Sequential side-chain substitutions in an antibody Fv directed against a Pop8-like domain protein from Pichia

The target is the Ribonucleases P/MRP subunit Pop8-like domain-containing protein from Pichia; the sequence used may be one domain of it.

Target sequence: MNESEWQLRVRNSQWYYFRLEFVSYKNVHPDPTTWKLSILKCLQQLRGVFGEAIDFDVLSNGTINDSETIVRVPFPDRQMFAECISAGDLCDLDGSIRVIGKSVSLQGVVTTKM

The binder is an antibody Fv, with residues numbered sequentially along each chain.

Starting heavy and light chains: VH: QVQLTESGPGLVAPSQSLSITCTVSGFQLMFYSVHWVRQPPGKGLEWLVVIVALGSTAYNSALKSRLSISKDNSKSQVFLKMNSLQTDDTAMYYCARNRSFQYWGQGTTLTVSS VL: DIELTQSPATLSVTPGDSVSLSCRASQSVGGHLHWYQQKSHESPRLLIKYADQLESGIPSRFSGSGSGTDFTLSINSVETEDFGMYFCQQSQGFPLTFGGGTKLEIK

Backbone model:
Amino acid sequence: MNESEWQLRVRNSQWYYFRLEFVSYKNVHPDPTTWKLSILKCLQQLRGVFGEAIDFDVLSNGTINDSETIVRVPFPDRQMFAECISAGDLCDLDGSIRVIGKSVSLQGVVTTKM
Amino acid sequence: QVQLTESGPGLVAPSQSLSITCTVSGFQLMFYSVHWVRQPPGKGLEWLVVIVALGSTAYNSALKSRLSISKDNSKSQVFLKMNSLQTDDTAMYYCARNRSFQYWGQGTTLTVSS
Amino acid sequence: DIELTQSPATLSVTPGDSVSLSCRASQSVGGHLHWYQQKSHESPRLLIKYADQLESGIPSRFSGSGSGTDFTLSINSVETEDFGMYFCQQSQGFPLTFGGGTKLEIK
Repeated sequence: MNESEWQLRVRNSQWYYFRLEFVSYKNVHPDPTTWKLSILKCLQQLRGVFGEAIDFDVLSNGTINDSETIVRVPFPDRQMFAECISAGDLCDLDGSIRVIGKSVSLQGVVTTKM
Repeated sequence: QVQLTESGPGLVAPSQSLSITCTVSGFQLMFYSVHWVRQPPGKGLEWLVVIVALGSTAYNSALKSRLSISKDNSKSQVFLKMNSLQTDDTAMYYCARNRSFQYWGQGTTLTVSS
Repeated sequence: DIELTQSPATLSVTPGDSVSLSCRASQSVGGHLHWYQQKSHESPRLLIKYADQLESGIPSRFSGSGSGTDFTLSINSVETEDFGMYFCQQSQGFPLTFGGGTKLEIK
């Protein structure tokens, strides 16, 4: 992909996609409800009510393992979202959330491995 | 499909209190924020308050002393209360979902008149 | 509070004209600026979210641009159903605030 195509794609994106991993010594495998509530707690911890008001979607786990999920956020909220996830502490689940991939496209975040 | 529907008393005398209800369907209140916005006749829009998924609230500071918001997730209802009504509280009252107000109810009219 | 100033207050046009509506913020709102249409006796309808993202179901003749403090809603070739009120709204910070509106009316 040349620079022009990458820049055009980024400029037209409505969403930003994160690939997230739930890290816990209790080997917790969150379902979509638990993912949504855990992310909301991270947002609340750093940004209070304003962070909780970010409109994000937890997407299906269909192409990734059961300790990971994909979320999408409105593109302008991507930096605040990432900051909150990085700072979050999920004491109730003895765990935390790690960002392991990010992309302006769903395909880009699903196909990225490390 | 996402729907929000407001209901309230219509006509109220000055100095009394207002209670209006937003009933939602097509989504669960435990996962989404709901806002209240009002519009005096022939005038602009004023944001009043939000209740977020986890139950925290933020109020427009100009009205905070007179407003209270709560919800019942199991009944899919959000409740707005306003004390010490004045004639300039006459307006259409809307509930809306997301802070980009993607979904609006049809509104309920409040008239404050002696 | 972040004040939004819309101009002009009233814009009179003939169907087929192209128009631009302005929204200026008292401080930067980044890309957190949204546009609504409101017709008589109806709820507001989201047109553009986050400055330039066309909402699903909104005709492509609507477009948004801007960042920071200066934002524009453009309507290419106004149609008769486009007449009504247009509001901008910021979500950069609480309280969420709206502009005073621009009335788009037939000339």

All structures and binding outcomes described here are computed predictions, and none has been tested by experiment.

In the first trial, the starting design carries a single mutation, heavy V52->K. The binder with this mutation should bind the target far less avidly than the baseline, according to the prediction, so V52 is retained. Heavy V52 lies in CDR-H2 and, in the baseline, rests against V49 and E52 on a helix of the target. With K52 the model finds no placement it can trust, so no replacement contacts can be read. Lysine could in principle pair with the acidic E52, but a plausible inference is that a charged side chain is a poor substitute for a small hydrophobic one beside V49.

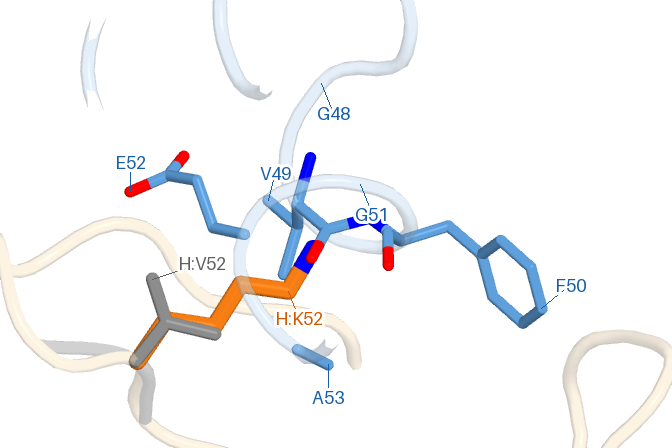
Close-up of heavy V52->K laid onto the earlier design's pose, with the old side chain in gray, the new one in orange and target residues G48, V49, F50, G51, E52 and A53 in blue. These views use one predicted model apiece and draw its polar contacts as dashes; the text counts only contacts that most of the models share.

The second trial tests light S91->N. When this mutation is introduced into the baseline, predicted binding to the target holds steady, and the baseline is unchanged. Light S91 sits in CDR-L3, where it makes only marginal contact with the target's F50. N91 is larger and still polar, and its contact with F50 is just as slight. The likely reason for the flat result is that this side chain contributes little in either form.

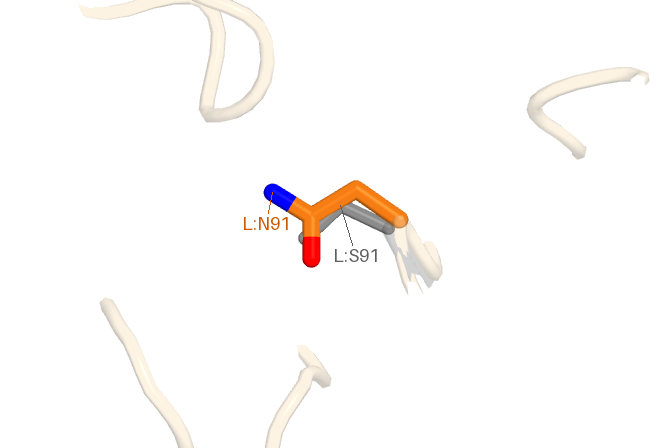
Close-up of light S91->N, with no target residue near enough to be drawn.

The third trial combines heavy A58->L in CDR-H2 with heavy S100->F in CDR-H3. If the binder is given both mutations, it will likely bind the target much worse, and neither is kept. In the baseline, A58 lies at the edge of contact with the target's V49, and S100 is similarly peripheral to D55. Both replacements make fuller contact: L58 with V49, and F100 with D55. Meanwhile, heavy R99 loses its packing against I54. One possible reason is that a bulky aromatic ring beside the acidic D55 disturbs the neighboring arginine, but the trial cannot divide the loss between the two mutations.

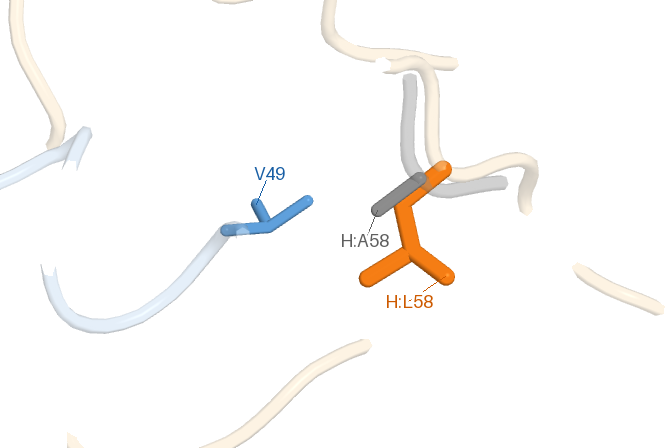
Close-up of heavy A58->L, with target residue V49.

The fourth trial pairs heavy F31->Q in CDR-H1 with heavy S56->V in CDR-H2. The thing to know about this pair is that it is predicted to weaken the interaction with the target severely; the baseline stands. F31 packs against T33, K36 and L37 on a target helix, while S56 only grazes Q44, V49 and E52. Neither new side chain receives a reliable modelled position. Replacing an aromatic, hydrophobic residue with a polar amide would be expected to sacrifice packing against L37, although the S56->V mutation may also contribute.

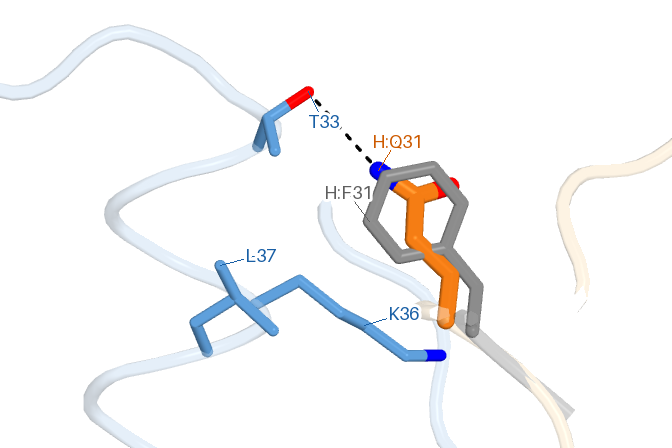
Close-up of heavy F31->Q, with target residues T33, K36 and L37.

In the fifth trial the mutation is heavy T57->M, also in CDR-H2. It is likely a wash, and T57 remains in the baseline. The threonine has only a glancing contact with the target's V49, and so does the methionine, despite its greater length and hydrophobicity. Elsewhere, the light Q53 side chain gains a hydrogen bond to the backbone of the target's Q14, with no visible benefit in the prediction. The unchanged contact at position 57 is consistent with the neutral result.

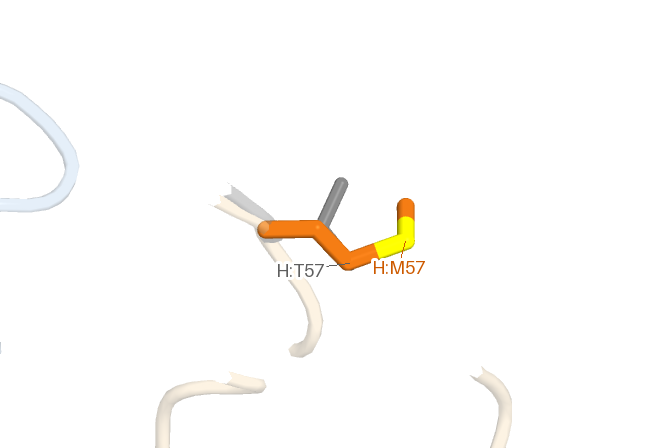
Close-up of heavy T57->M, with no target residue near enough to be drawn.

The sixth trial revisits heavy position 100 with S100->T alone. The binder with this mutation should bind the target about as avidly as the baseline, so the serine is kept. S100 touches D55, in a target loop, only lightly, and T100 does the same. Threonine retains the hydroxyl group and adds little bulk, which probably explains why the prediction hardly moves.

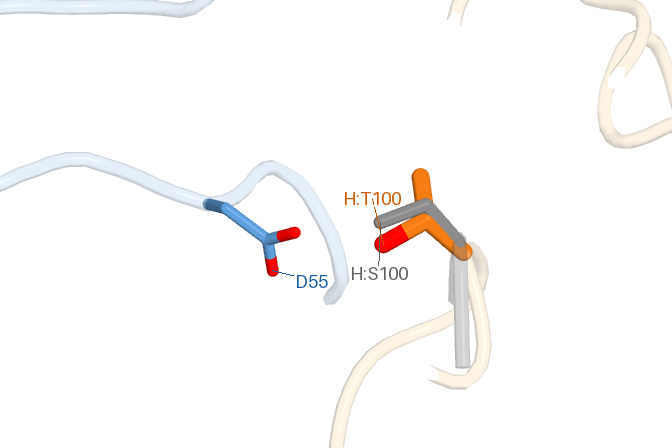
Close-up of heavy S100->T, with target residue D55.

The seventh trial turns to CDR-L1 with light H32->Y. When the tyrosine is introduced into the baseline, predicted binding holds steady, and H32 is carried forward. The histidine packs on the target's P76. Y32 keeps that contact, adds packing against D77, and forms hydrogen bonds to D77 and to the backbone of P76. These additions look favorable on paper, yet the prediction shows no gain from them, and the contacts do not explain why.

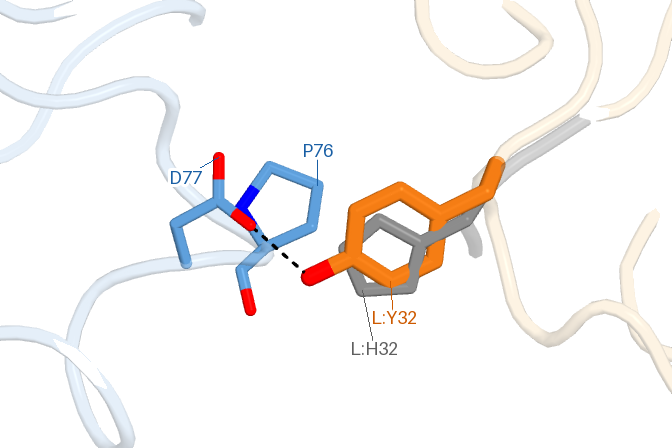
Close-up of light H32->Y, with target residues P76 and D77.

The eighth trial makes two heavy-chain mutations together, F31->N and V52->W. If the binder is given this pair, it will likely bind the target much worse, and the baseline again keeps F31 and V52. In the baseline, F31 covers T33, K36 and L37, while V52 contacts V49 and E52. The model places neither N31 nor W52 with confidence. Asparagine is polar and smaller than phenylalanine, so lost hydrophobic packing near L37 is a reasonable suspicion. Tryptophan's bulk may also matter, but the paired design leaves its effect unresolved.

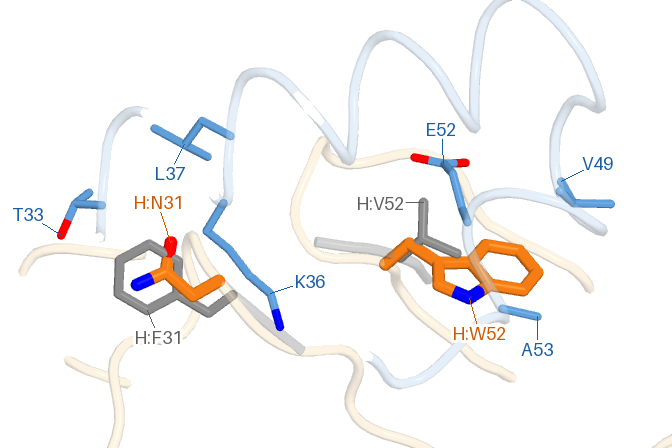
Close-up of heavy V52->W and F31->N, with target residues T33, K36, L37, V49, E52 and A53.

The ninth trial joins heavy S56->N in CDR-H2 to light Q53->N in CDR-L2. The thing to know about this combination is that it is predicted to strengthen the interaction with the target, and both mutations enter the baseline. Heavy S56 had only loose contacts with Q44, V49 and E52, whereas N56 forms a hydrogen bond to E52. On the light chain, N53 maintains the packing against Q14 that Q53 had. The new polar contact with E52 is a plausible source of the gain, but the two mutations are not tested separately, so neither can be credited alone.

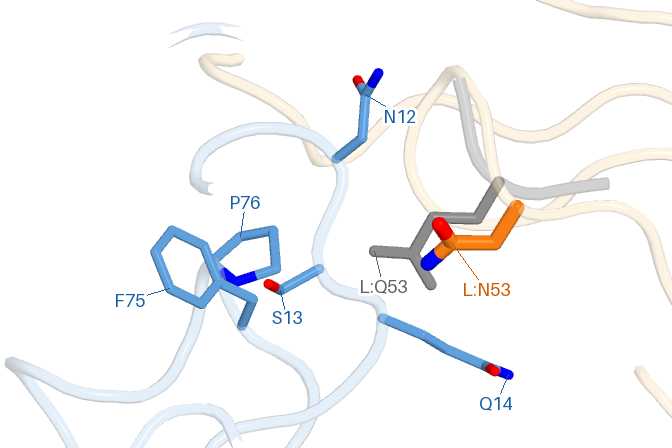
Close-up of light Q53->N, with target residues N12, S13, Q14, F75 and P76.

Starting from this updated baseline, the tenth trial introduces light D52->S in CDR-L2. This mutation is likely a wash, and D52 stays. The aspartate lies loosely against R11 and N12 of the target, and the serine has no lasting contact there. Aspartate might be expected to benefit from the positive charge of R11, but the contact is weak to begin with, which may be why its loss costs little in the prediction.

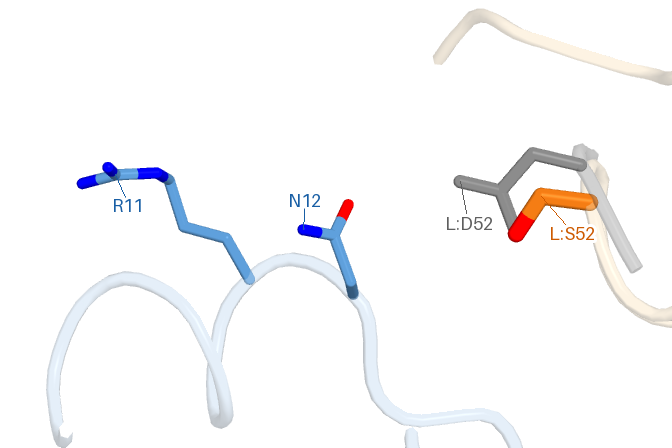
Close-up of light D52->S, with target residues R11 and N12.

In the eleventh trial, heavy L54->D replaces a hydrophobic CDR-H2 residue with an acidic one. The binder with this mutation should bind the target about as avidly as the baseline, and L54 is retained. The leucine packs on L40, K41 and E52, all on target helices. D54 instead brings a negative charge close to the negatively charged E52. That change would ordinarily be expected to hurt, and the listed contacts do not explain why the prediction stays level.

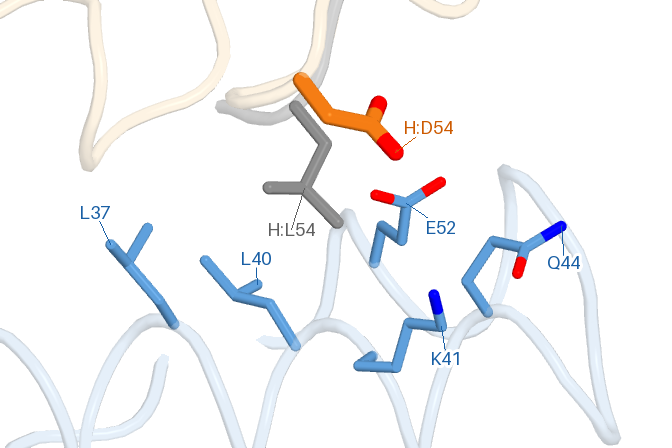
Close-up of heavy L54->D, with target residues L37, L40, K41, Q44 and E52.

The twelfth trial returns to heavy position 52 with V52->F alone. When the phenylalanine is introduced into the baseline, predicted binding to the target improves, and F52 joins N56 and light N53 in the new baseline. Both V52 and F52 pack on V49, E52 and A53, so the set of neighbors is the same. The heavy R99 side chain gains a hydrogen bond to the backbone of A53 but gives up packing on F50 and I54, and L54 no longer packs on E52. A larger hydrophobic side chain that fills the same site more fully is a reasonable explanation.

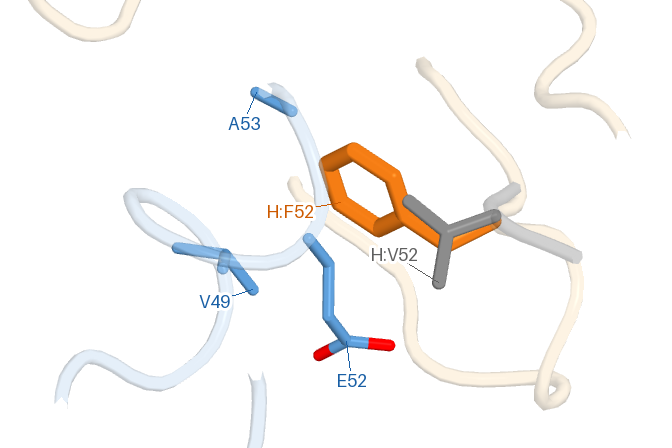
Close-up of heavy V52->F, with target residues V49, E52 and A53.

The thirteenth trial places threonine at the light-chain position examined earlier, D52->T. If the binder is given this mutation, it will likely bind the target no differently, and the aspartate remains. D52 now packs on N12. T52 loses that contact, while its backbone forms a hydrogen bond to Q14. One polar contact in this loop region is exchanged for another, which fits the neutral prediction.

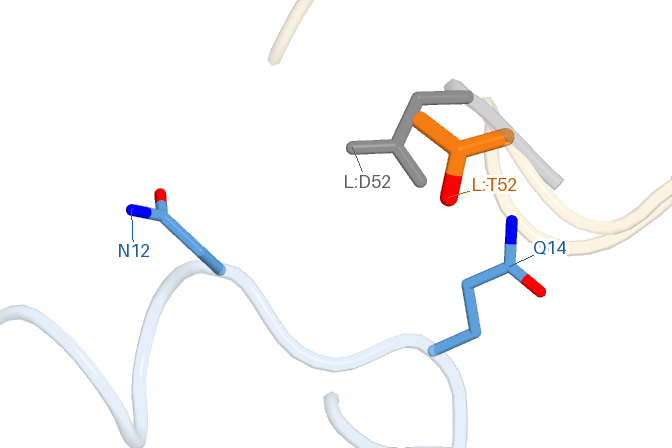
Close-up of light D52->T, with target residues N12 and Q14.

The fourteenth trial combines light K49->E, in the framework, with light Y50->D, in CDR-L2. The thing to know about this pair is that it is predicted to weaken the interaction with the target severely, and neither mutation is kept. K49 only brushes W15, while E49 forms a hydrogen bond to Q14. Y50 packs on P74 and P76, but D50 retains only P76. Light F94 gains packing on A53, evidently without compensating. Losing the aromatic ring beside two prolines is a likely contributor, although the charge reversal at position 49 cannot be excluded.

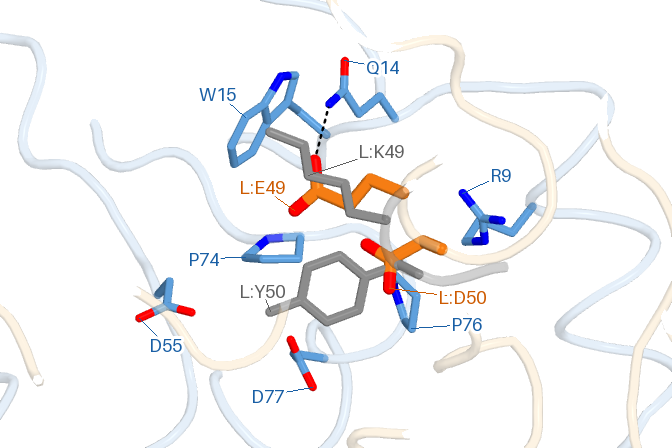
Close-up of light Y50->D and K49->E, with target residues R9, Q14, W15, D55, P74, P76 and D77.

In the fifteenth trial, heavy F31->L exchanges one hydrophobic residue for another. It is likely a wash, and F31 stays in the baseline. The leucine packs on the same three target residues as the phenylalanine: T33, K36 and L37. The backbone of heavy R99 also gains a hydrogen bond to D55. The preserved contacts suggest that hydrophobic character matters more here than an aromatic ring.

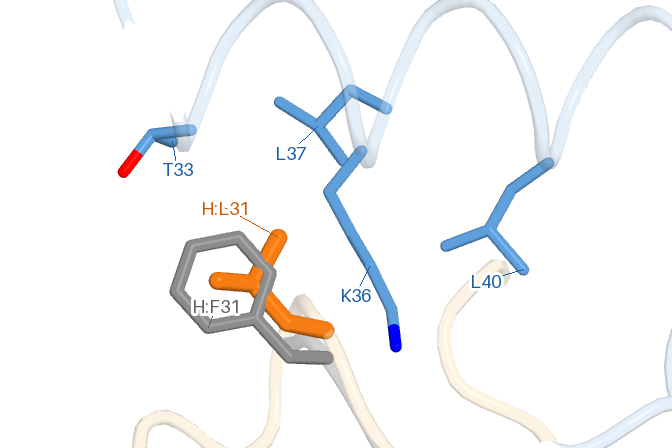
Close-up of heavy F31->L, with target residues T33, K36, L37 and L40.

The sixteenth trial examines light position 50 by itself, with Y50->S. The binder with this mutation should bind the target far less avidly than the baseline, so the tyrosine is kept. S50 still reaches P76 but loses P74, and light H32 loses its hydrogen bond to D77. The R99 backbone gains a hydrogen bond to D55 and F94 gains packing on A53, yet the predicted loss remains large. A small polar side chain probably cannot replace the broad aromatic surface of tyrosine against the prolines.

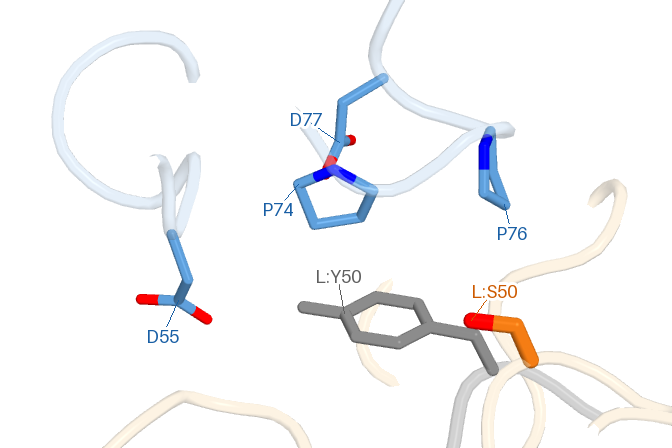
Close-up of light Y50->S, with target residues D55, P74, P76 and D77.

The seventeenth trial enlarges two heavy-chain residues, M30->F in CDR-H1 and A53->M in CDR-H2. When both are introduced into the baseline, predicted binding to the target declines sharply, and both are rejected. M30 packs on L37, but F30 holds no stable contact with the target. M53 packs on L40, which A53 only skims, while neighboring L54 loses its contact with Q44. The added bulk may disrupt an arrangement that already fits, but the trial does not show which mutation is responsible.

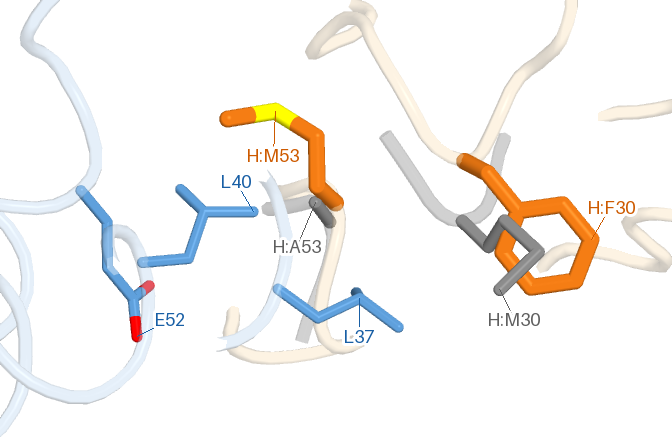
Close-up of heavy A53->M and M30->F, with target residues L37, L40 and E52.

The best design overall is therefore the baseline set in the twelfth trial, carrying heavy V52->F, heavy S56->N and light Q53->N. It is predicted to bind far better than the starting design.

Final heavy and light chains: VH: QVQLTESGPGLVAPSQSLSITCTVSGFQLMFYSVHWVRQPPGKGLEWLVVIFALGNTAYNSALKSRLSISKDNSKSQVFLKMNSLQTDDTAMYYCARNRSFQYWGQGTTLTVSS VL: DIELTQSPATLSVTPGDSVSLSCRASQSVGGHLHWYQQKSHESPRLLIKYADNLESGIPSRFSGSGSGTDFTLSINSVETEDFGMYFCQQSQGFPLTFGGGTKLEIK

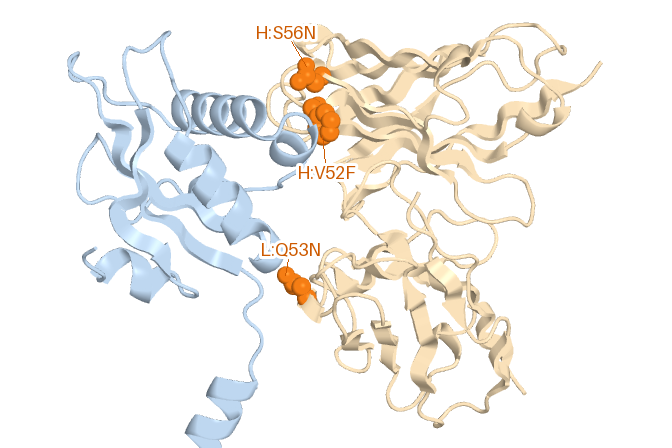
The whole final complex, with the target in pale blue, the binder in pale orange and the side chains that differ from the start shown as orange spheres.

Taken together, the predictions favor a binder that sets hydrophobic side chains against the target's helices and an aromatic one against its prolines. Heavy position 52, facing V49, E52 and A53, favors phenylalanine over valine and disfavors lysine; tryptophan fails only in company with F31->N, so its own effect is unknown. Heavy position 31, over T33, K36 and L37, accepts phenylalanine or leucine. Glutamine and asparagine there accompany large losses, but always alongside a second mutation. Light position 50 calls for tyrosine against P74 and P76: serine alone is strongly unfavorable, and aspartate fares badly when paired with K49->E.

Polar groups have a place near the target's acidic residues. Asparagine at heavy position 56 hydrogen-bonds to E52, and its pairing with light N53 is favorable, though the credit is shared. Heavy R99 forms a salt bridge with D77 in the final model and is worth preserving, although it is never mutated here. Several positions are more forgiving: light 32 accepts histidine or tyrosine, light 52 accepts aspartate, serine or threonine, and heavy 54 tolerates even aspartate. Extra bulk deserves caution, since the pairs A58->L with S100->F and M30->F with A53->M are both predicted to be much worse. A new contact is not in itself a sign of better predicted binding.